# Mutations in a minibinder against an Hsp20/alpha crystallin family protein

The target was an Hsp20/alpha crystallin family protein from the Parcubacteria group.

Target sequence: MKLNIDKEEKSDKEPTEIGDEGEGQLTVDVYQTPDEIVVESTIAGVDKDNIDIDVTTESVTIRGERRREERIDESDYFYQECFWGKFSRSIILPQEIDPDKAHSSIKNGILTIHLPKIHRNKSRKIKIKDD

Starting binder sequence: GPDGRLPIWLVPAPSAEDFARAYEEAVRQTRARFPRARRRGVTERGGVVNVMLQDEDDPDIQLYFLAEMQEALARRVARELQQ

Folding the sequences together gives this model.
């Protein structure tokens, strides 16, 4: 597919990364089965008590903090590439889900969030009532 | 697919070129398994373009491509796709 966005738009600004001042963007994988949407993220080194998950019918937001408990002088590092500090991610979901049935777990440093879909297609037979 | 999994792509697309590249790859991967899959829906909400691909032979096969971008760009991309 080739996009031709070349006319009549006043400003076409490139998306700007958000997360300044040490807030990182949590990376996620998202997939589905017929019954649910599943969000997975690697969160190694994060205490489950430092993760908040907020679910609506249309979205999920993950916030947390990866804390380094020991202070290490900057001059003592040979390499300093790991992310420490607060992180978040908000995801707009492709289908409606039921927040009351959402659940999550952490295993082997992987956070998994199960978001059951709302199934609205139902049928029933009805009876004709006498007056 | 194995264990009933159906794809959802969720990708950053800071430019229209990034969107086109990621979207074309998702379509190629989709059609490798579902050769008659077609775009059936495009929505935009909060800077996320959501493209639904549906197999012509089995309407229950629905795959979603979600691309995150600045809201103004998302509206432009969605309009192009809806043409």

All structures and binding outcomes described here were predicted by computation, and none was measured.

## Step 1: L6T/R45H/M69R

L6T/R45H/M69R sent predicted binding sharply downward. In the parent, the best binder so far, L6 lay against target Q32, R45 formed a salt bridge with target E58, and M69 grazed target P15. The variant could not be placed reliably. Histidine, shorter and mostly neutral, may have sacrificed the salt bridge, but its effect was not isolated.

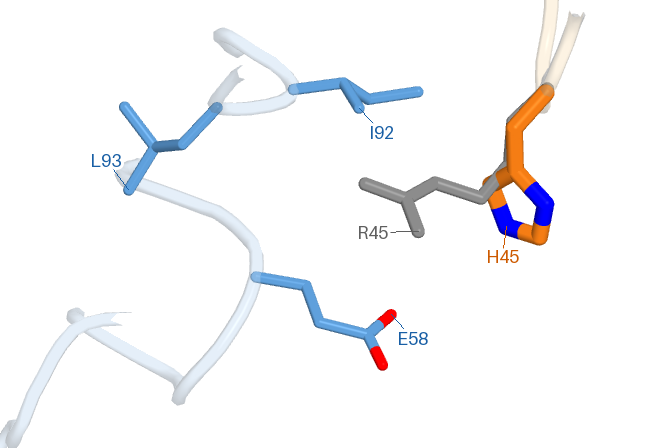
R45H overlaid on the parent's pose near target E58, I92 and L93, with the old side chain gray, the new orange and the target's residues blue. Here and below, any dashes link polar atoms that lie close in one sampled model; the discussion ignores those that don't recur across predictions.

## Step 2: R5S/S15H

For R5S/S15H, the interface was predicted to bind far worse, and no dependable pose emerged. Binder R5 had rested on target Y31, while binder S15 had no lasting contact. Serine probably could not cover the aromatic ring as the long arginine had.

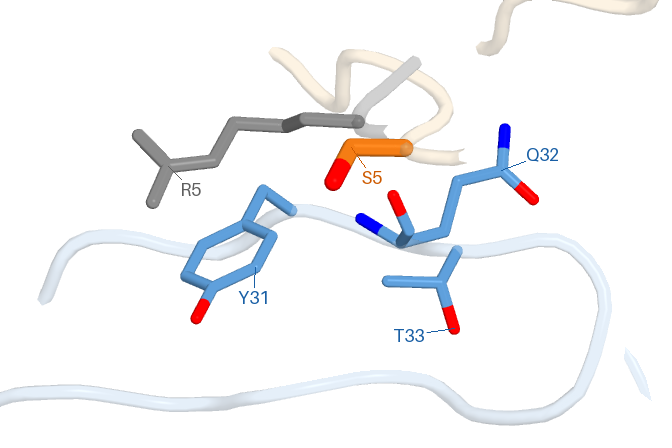
R5S overlaid on the parent's pose, with target Y31, Q32 and T33.

## Step 3: Y64E/M69E/R76D

With Y64E/M69E/R76D, affinity was expected to fall steeply. Binder Y64 had packed against target Q32, P94 and Q95, and binder R76 against target I5. Acidic groups may have suited these partly nonpolar contacts poorly, though the variant's placement was uncertain.

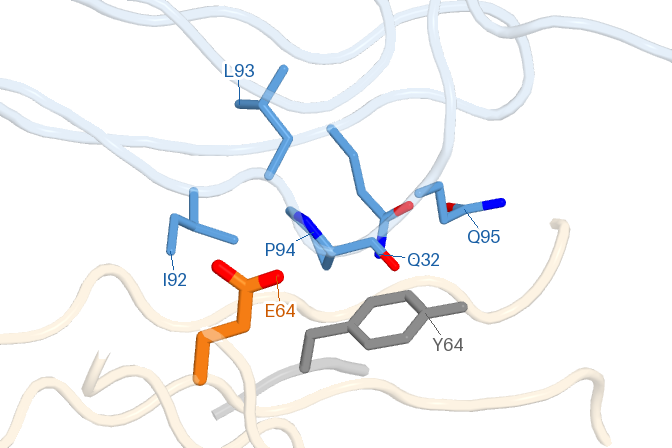
Y64E overlaid on the parent's pose, with target Q32, P94 and Q95.

## Step 4: L6Y/P14E

With L6Y/P14E in place, the binder was predicted to underperform the parent. Its loop residue L6 had shared a backbone hydrogen bond with target Q32, whereas its P14 had no steady partner. A bulky tyrosine may have disturbed that pairing, but there was no reliable pose to check.

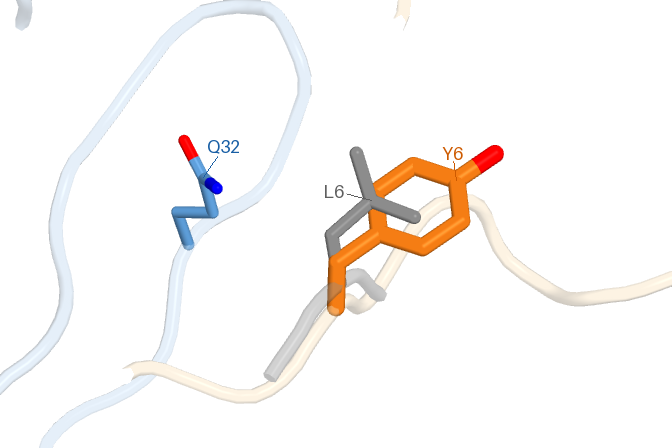
L6Y beside target Q32.

## Step 5: N50I/Y64Q

Variant N50I/Y64Q had far lower predicted affinity than the parent and no convincing placement. Both original residues had reached target P94 from the binder's third and fourth strands. Aromatic rings stack well on proline, so losing the ring at position 64 was a plausible cost, as in step 3.

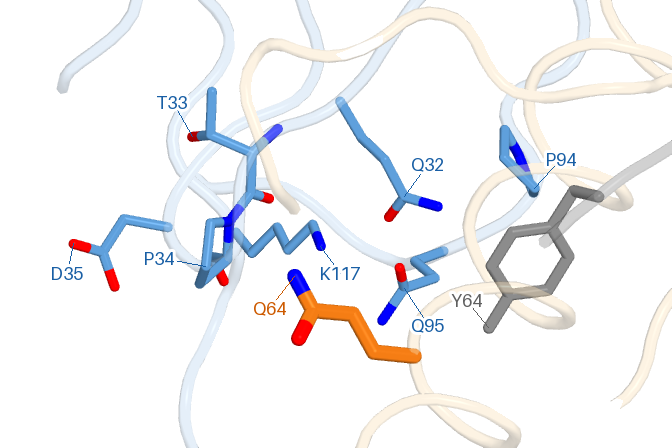
Y64Q overlaid on the parent's pose, with target Q32, P94 and Q95.

## Step 6: P12Q/Y64F

P12Q/Y64F was favorable for predicted binding and became the parent. Binder F64 kept tyrosine's contacts with target Q32, P94 and Q95, suggesting that the hydroxyl was dispensable. On the binder's first strand, Q12 brushed target Q25 and R89, and elsewhere binder A16 gained contact with target I5. Neither mutation was tested alone.

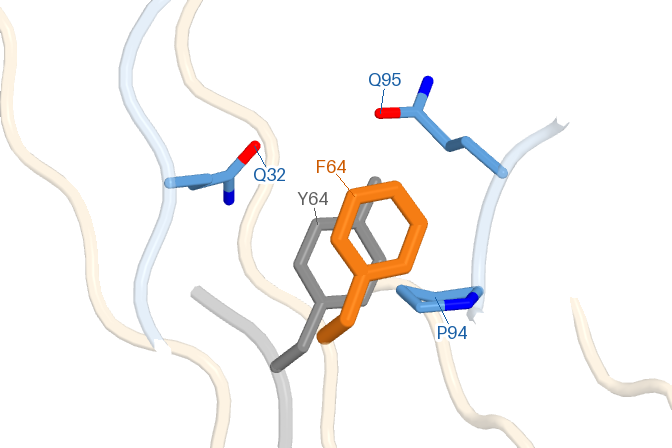
Y64F with target Q32, P94 and Q95.

## Step 7: I8T/Q62M/Q70M

I8T/Q62M/Q70M moved predicted binding downward and left the pose unresolved. Binder I8 had nestled among target V30, Y31, Q32 and I37, a largely hydrophobic patch that probably suited the smaller, polar threonine less. Binder Q62 had hydrogen-bonded to target Q32 and N121, while binder Q70 made only glancing contacts.

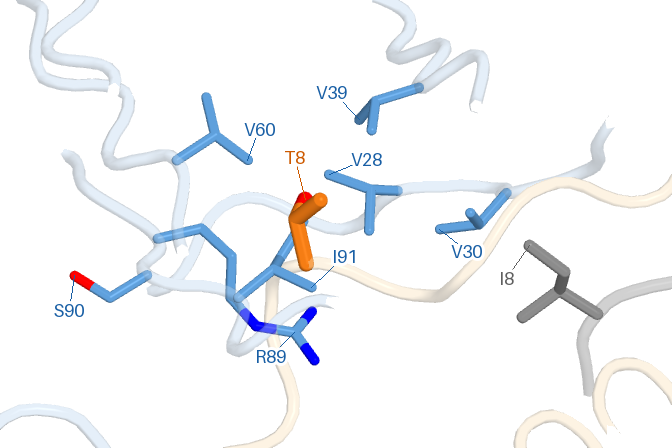
I8T overlaid on the parent's pose, with target V28, V30 and I91.

## Step 8: L10I/L81A

For L10I/L81A, the modelled interface bound far worse, with no trustworthy pose. Binder L10 had only skimmed target V28, V30 and R89, and L81, on the binder's second helix, had leaned on target M1. Altered branching at position 10 or lost bulk at 81 could have mattered, but these contacts did not readily explain so large a drop.

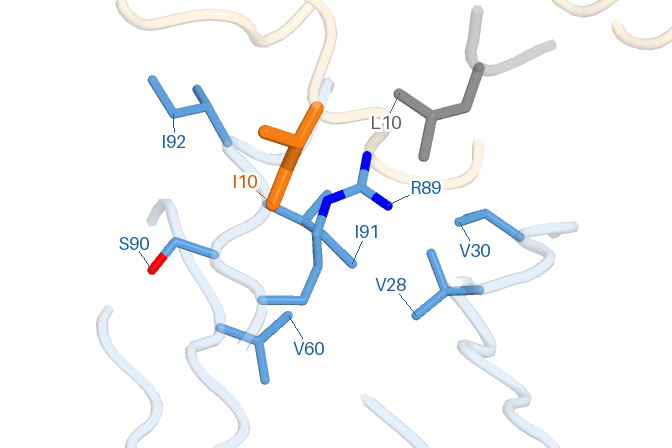
L10I overlaid on the parent's pose, with target V28, V30, R89 and I91.

## Step 9: G4E/G46R

With G4E/G46R, affinity was expected to increase, and both mutations were carried forward. Binder G46 had scarcely reached target I92, whereas arginine lay against it and formed a salt bridge with target E58. Binder E4, like the glycine before it, only grazed target Q32, T33 and P34, and binder R76 gained contact with target E9. The added charge pairing was a plausible but unproven explanation.

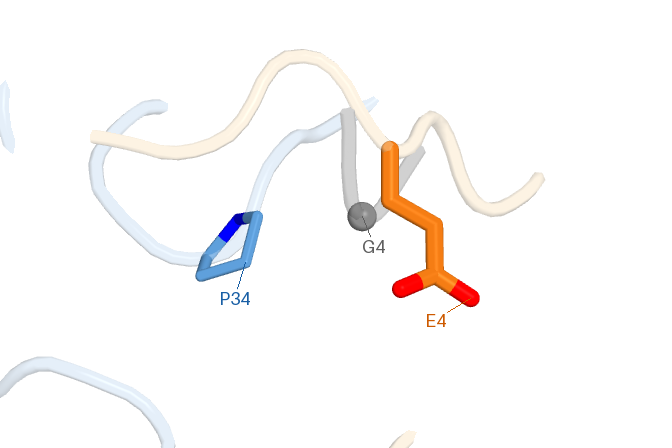
G4E beside target P34.

## Step 10: P2V/S15M

With P2V/S15M in place, the binder roughly matched the parent in predicted binding and was not adopted. Position 2 had no steady contact either way. Binder residue 15 lost contact with target K10, and binder L81 with target L3, suggesting that both contacts were peripheral.

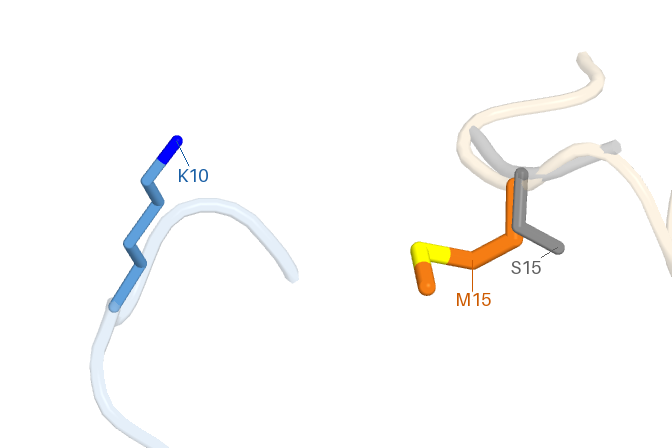
S15M with target K10.

## Step 11: E17L/R45A

Variant E17L/R45A had lower computed affinity than the parent. Binder position 17 stayed out of the interface. On the binder's second strand, A45 lost the salt bridge to target E58 and most of the contact with target I92, the likelier source of the decline. Binder R76 also parted from target E9.

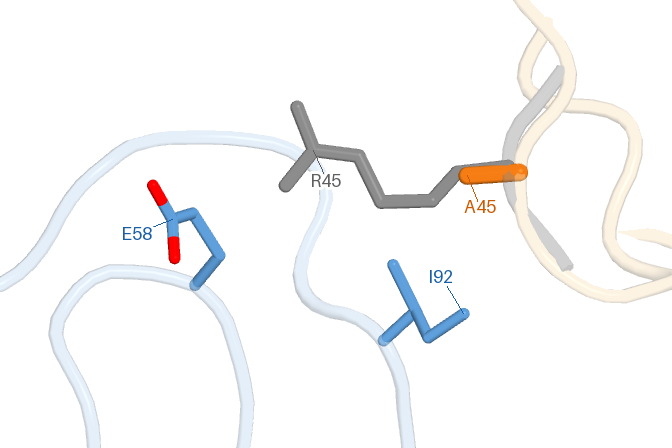
R45A with target E58 and I92.

## Step 12: P14A/A26W/Q70E

P14A/A26W/Q70E had a favorable effect on predicted binding and became the parent. None of the new side chains held a steady target contact. Binder residue 14 lost its contact with target K13, as did binder R76 with target E9, so the contacts did not explain the gain.

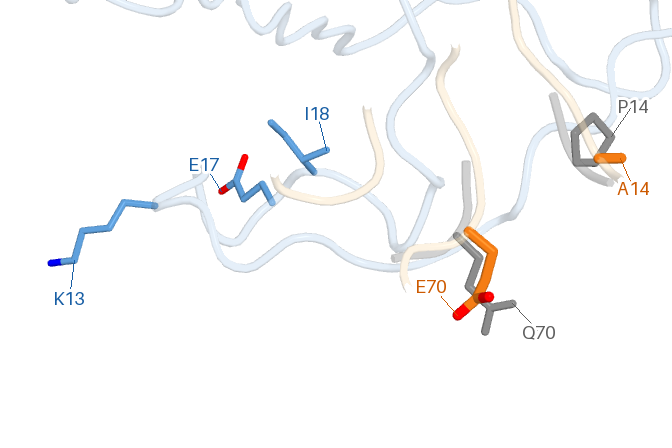
P14A and Q70E with target K13, E17 and I18.

## Step 13: Q12V/E68N

Q12V/E68N drove predicted binding far downward. Binder Q12 had hydrogen-bonded to target Q25, and binder E68 had formed a salt bridge with target R89. The binder shifted, leaving V12 against target P15 and N68 just reaching target I18. Neutral asparagine could not supply the charge pair, which may have helped set the binder's position.

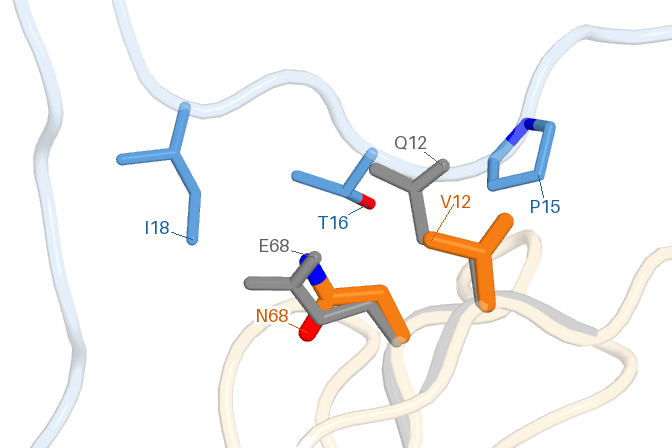
Q12V and E68N with target P15, T16 and I18, the parent overlaid on the new pose.

## Step 14: R5L/L10F

For R5L/L10F, predicted binding was far worse and the complex was poorly defined. Binder R5 had covered target Y31, and binder L10 had sat lightly by target V28, V30 and R89. Together with step 8, this hinted that position 10 needed leucine's shape, although both variants carried another mutation.

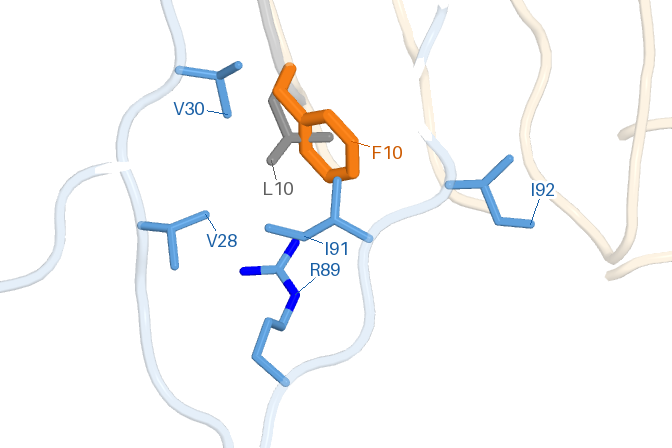
L10F overlaid on the parent's pose, with target V28, V30, R89 and I91.

## Step 15: N50Y/P59L

With N50Y/P59L, affinity was expected to decrease greatly. Binder Y50 traded a hydrogen bond to the backbone of target P94 for one to that of target I92, and touched both residues. Binder L59 reached target S123 and K125, and binder L10 met target I91, while binder L6 lost its packing against target Q32. The contacts offered no clear reason for the size of the loss.

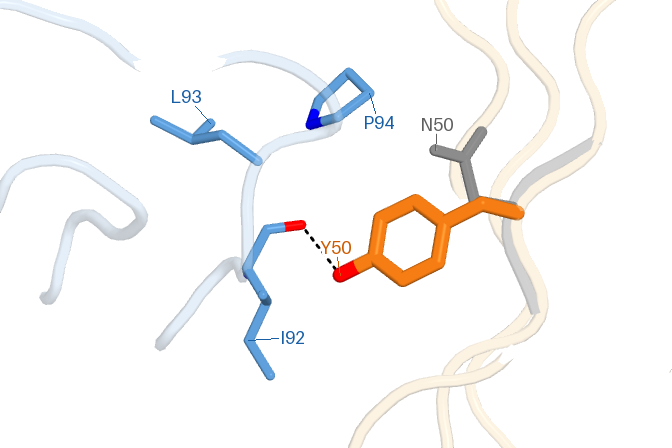
N50Y with target I92, L93 and P94, the parent overlaid on the new pose.

## Step 16: R45W/E68A

With R45W/E68A in place, the binder was predicted to fall far short of the parent and could not be positioned reliably. The mutations removed the charges that had paired binder R45 with target E58 and binder E68 with target R89. As in steps 11 and 13, losing those salt bridges appeared costly.

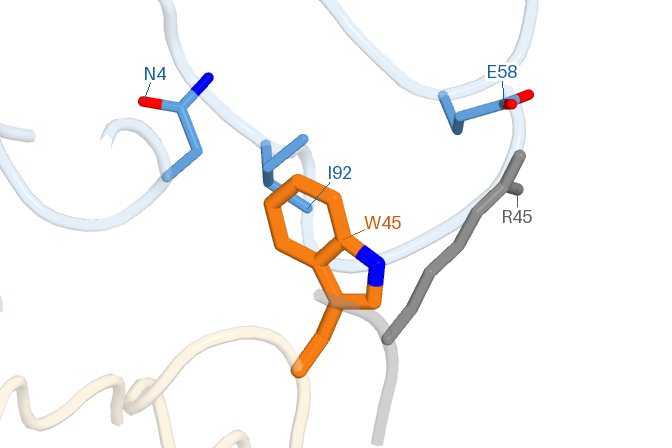
R45W with target N4, E58 and I92.

## Step 17: L6I/N50F

Variant L6I/N50F had higher predicted affinity than the parent and replaced it. Binder I6 kept the backbone hydrogen bond with target Q32 but not leucine's packing. Binder F50 gave up the hydrogen bond to target P94 and spread over target I92 and P94, a nonpolar surface suited to a phenyl ring. Binder L10 gained contact with target I91.

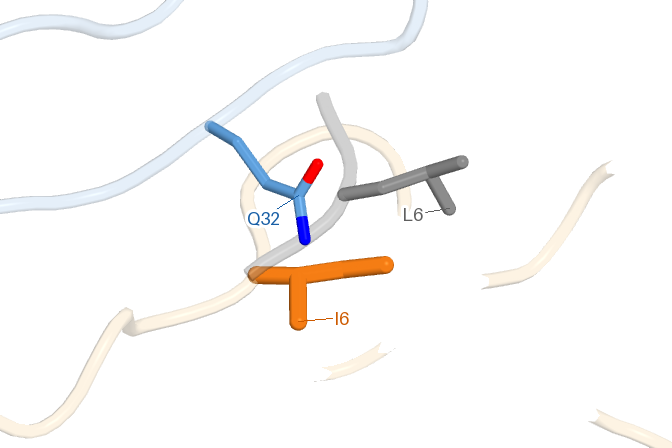
L6I beside target Q32.

## Step 18: R5L/Q12H/L63N

R5L/Q12H/L63N was strongly unfavorable for predicted binding, and the pose moved. Binder L5 still met target Y31, binder H12 lost the hydrogen bond to target Q25, and binder residue 63 remained barely in reach of target Q32. A polar asparagine might have unsettled the binder's fourth strand, but the contacts did not establish a cause.

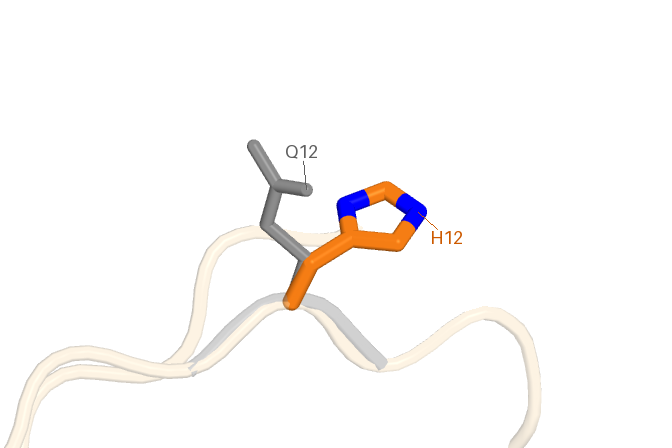
Q12H with the parent overlaid on the new pose and no target residue near enough to draw.

## Step 19: Q12P/F50N

Q12P/F50N left predicted binding about level, and the parent was retained. These reversions removed the hydrogen bond to target Q25 and restored the one to target P94. Binder R5 gained a hydrogen bond to target Y31, while binder F19 and V48 met target L3 and I92, respectively. The tie pointed toward Y64F and L6I as contributors to the earlier gains, although the reversions could have offset each other.

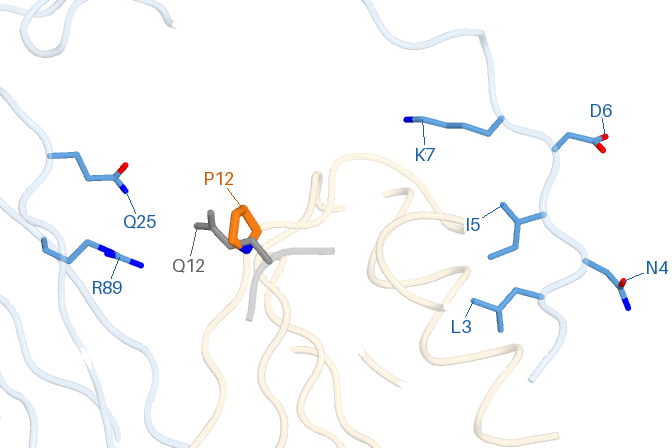
Q12P with target Q25, R89 and the stretch from L3 to K7.

## The resulting design

The best design came from step 17 and carried G4E/L6I/P12Q/P14A/A26W/G46R/N50F/Y64F/Q70E. It was predicted to bind far better than the start, through a confidently modelled interface.

Final binder sequence: GPDERIPIWLVQAASAEDFARAYEEWVRQTRARFPRARRRGVTERRGVVFVMLQDEDDPDIQLFFLAEMEEALARRVARELQQ

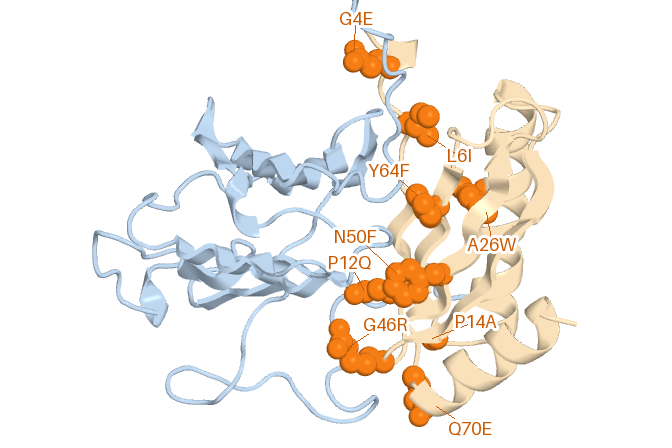
The whole final complex, with the target pale blue, the binder pale orange and side chains that differ from the start as orange spheres.

## What the predictions favored

The predictions favored nonpolar side chains over two target patches. Binder I8 and L10 covered target V30, I37 and I91, while binder F50, F64 and L66 gathered around target I92 and P94. An aromatic ring appeared preferable at binder position 64, whereas position 50 accommodated phenylalanine or asparagine. Backbone hydrogen bonds tied binder I6 and Q62 to target Q32, and binder I8 to target V30, with binder R5 lying on target Y31.

Complementary charges were also favored: binder arginines at 45 and possibly 46 near target E58 and I92, and binder glutamate at 68 facing target R89. Predicted binding fell in every variant that replaced binder R5, I8, L10, R45 or E68, or put glutamate or glutamine at 64. Those were the changes to avoid, though each was tested only alongside other mutations.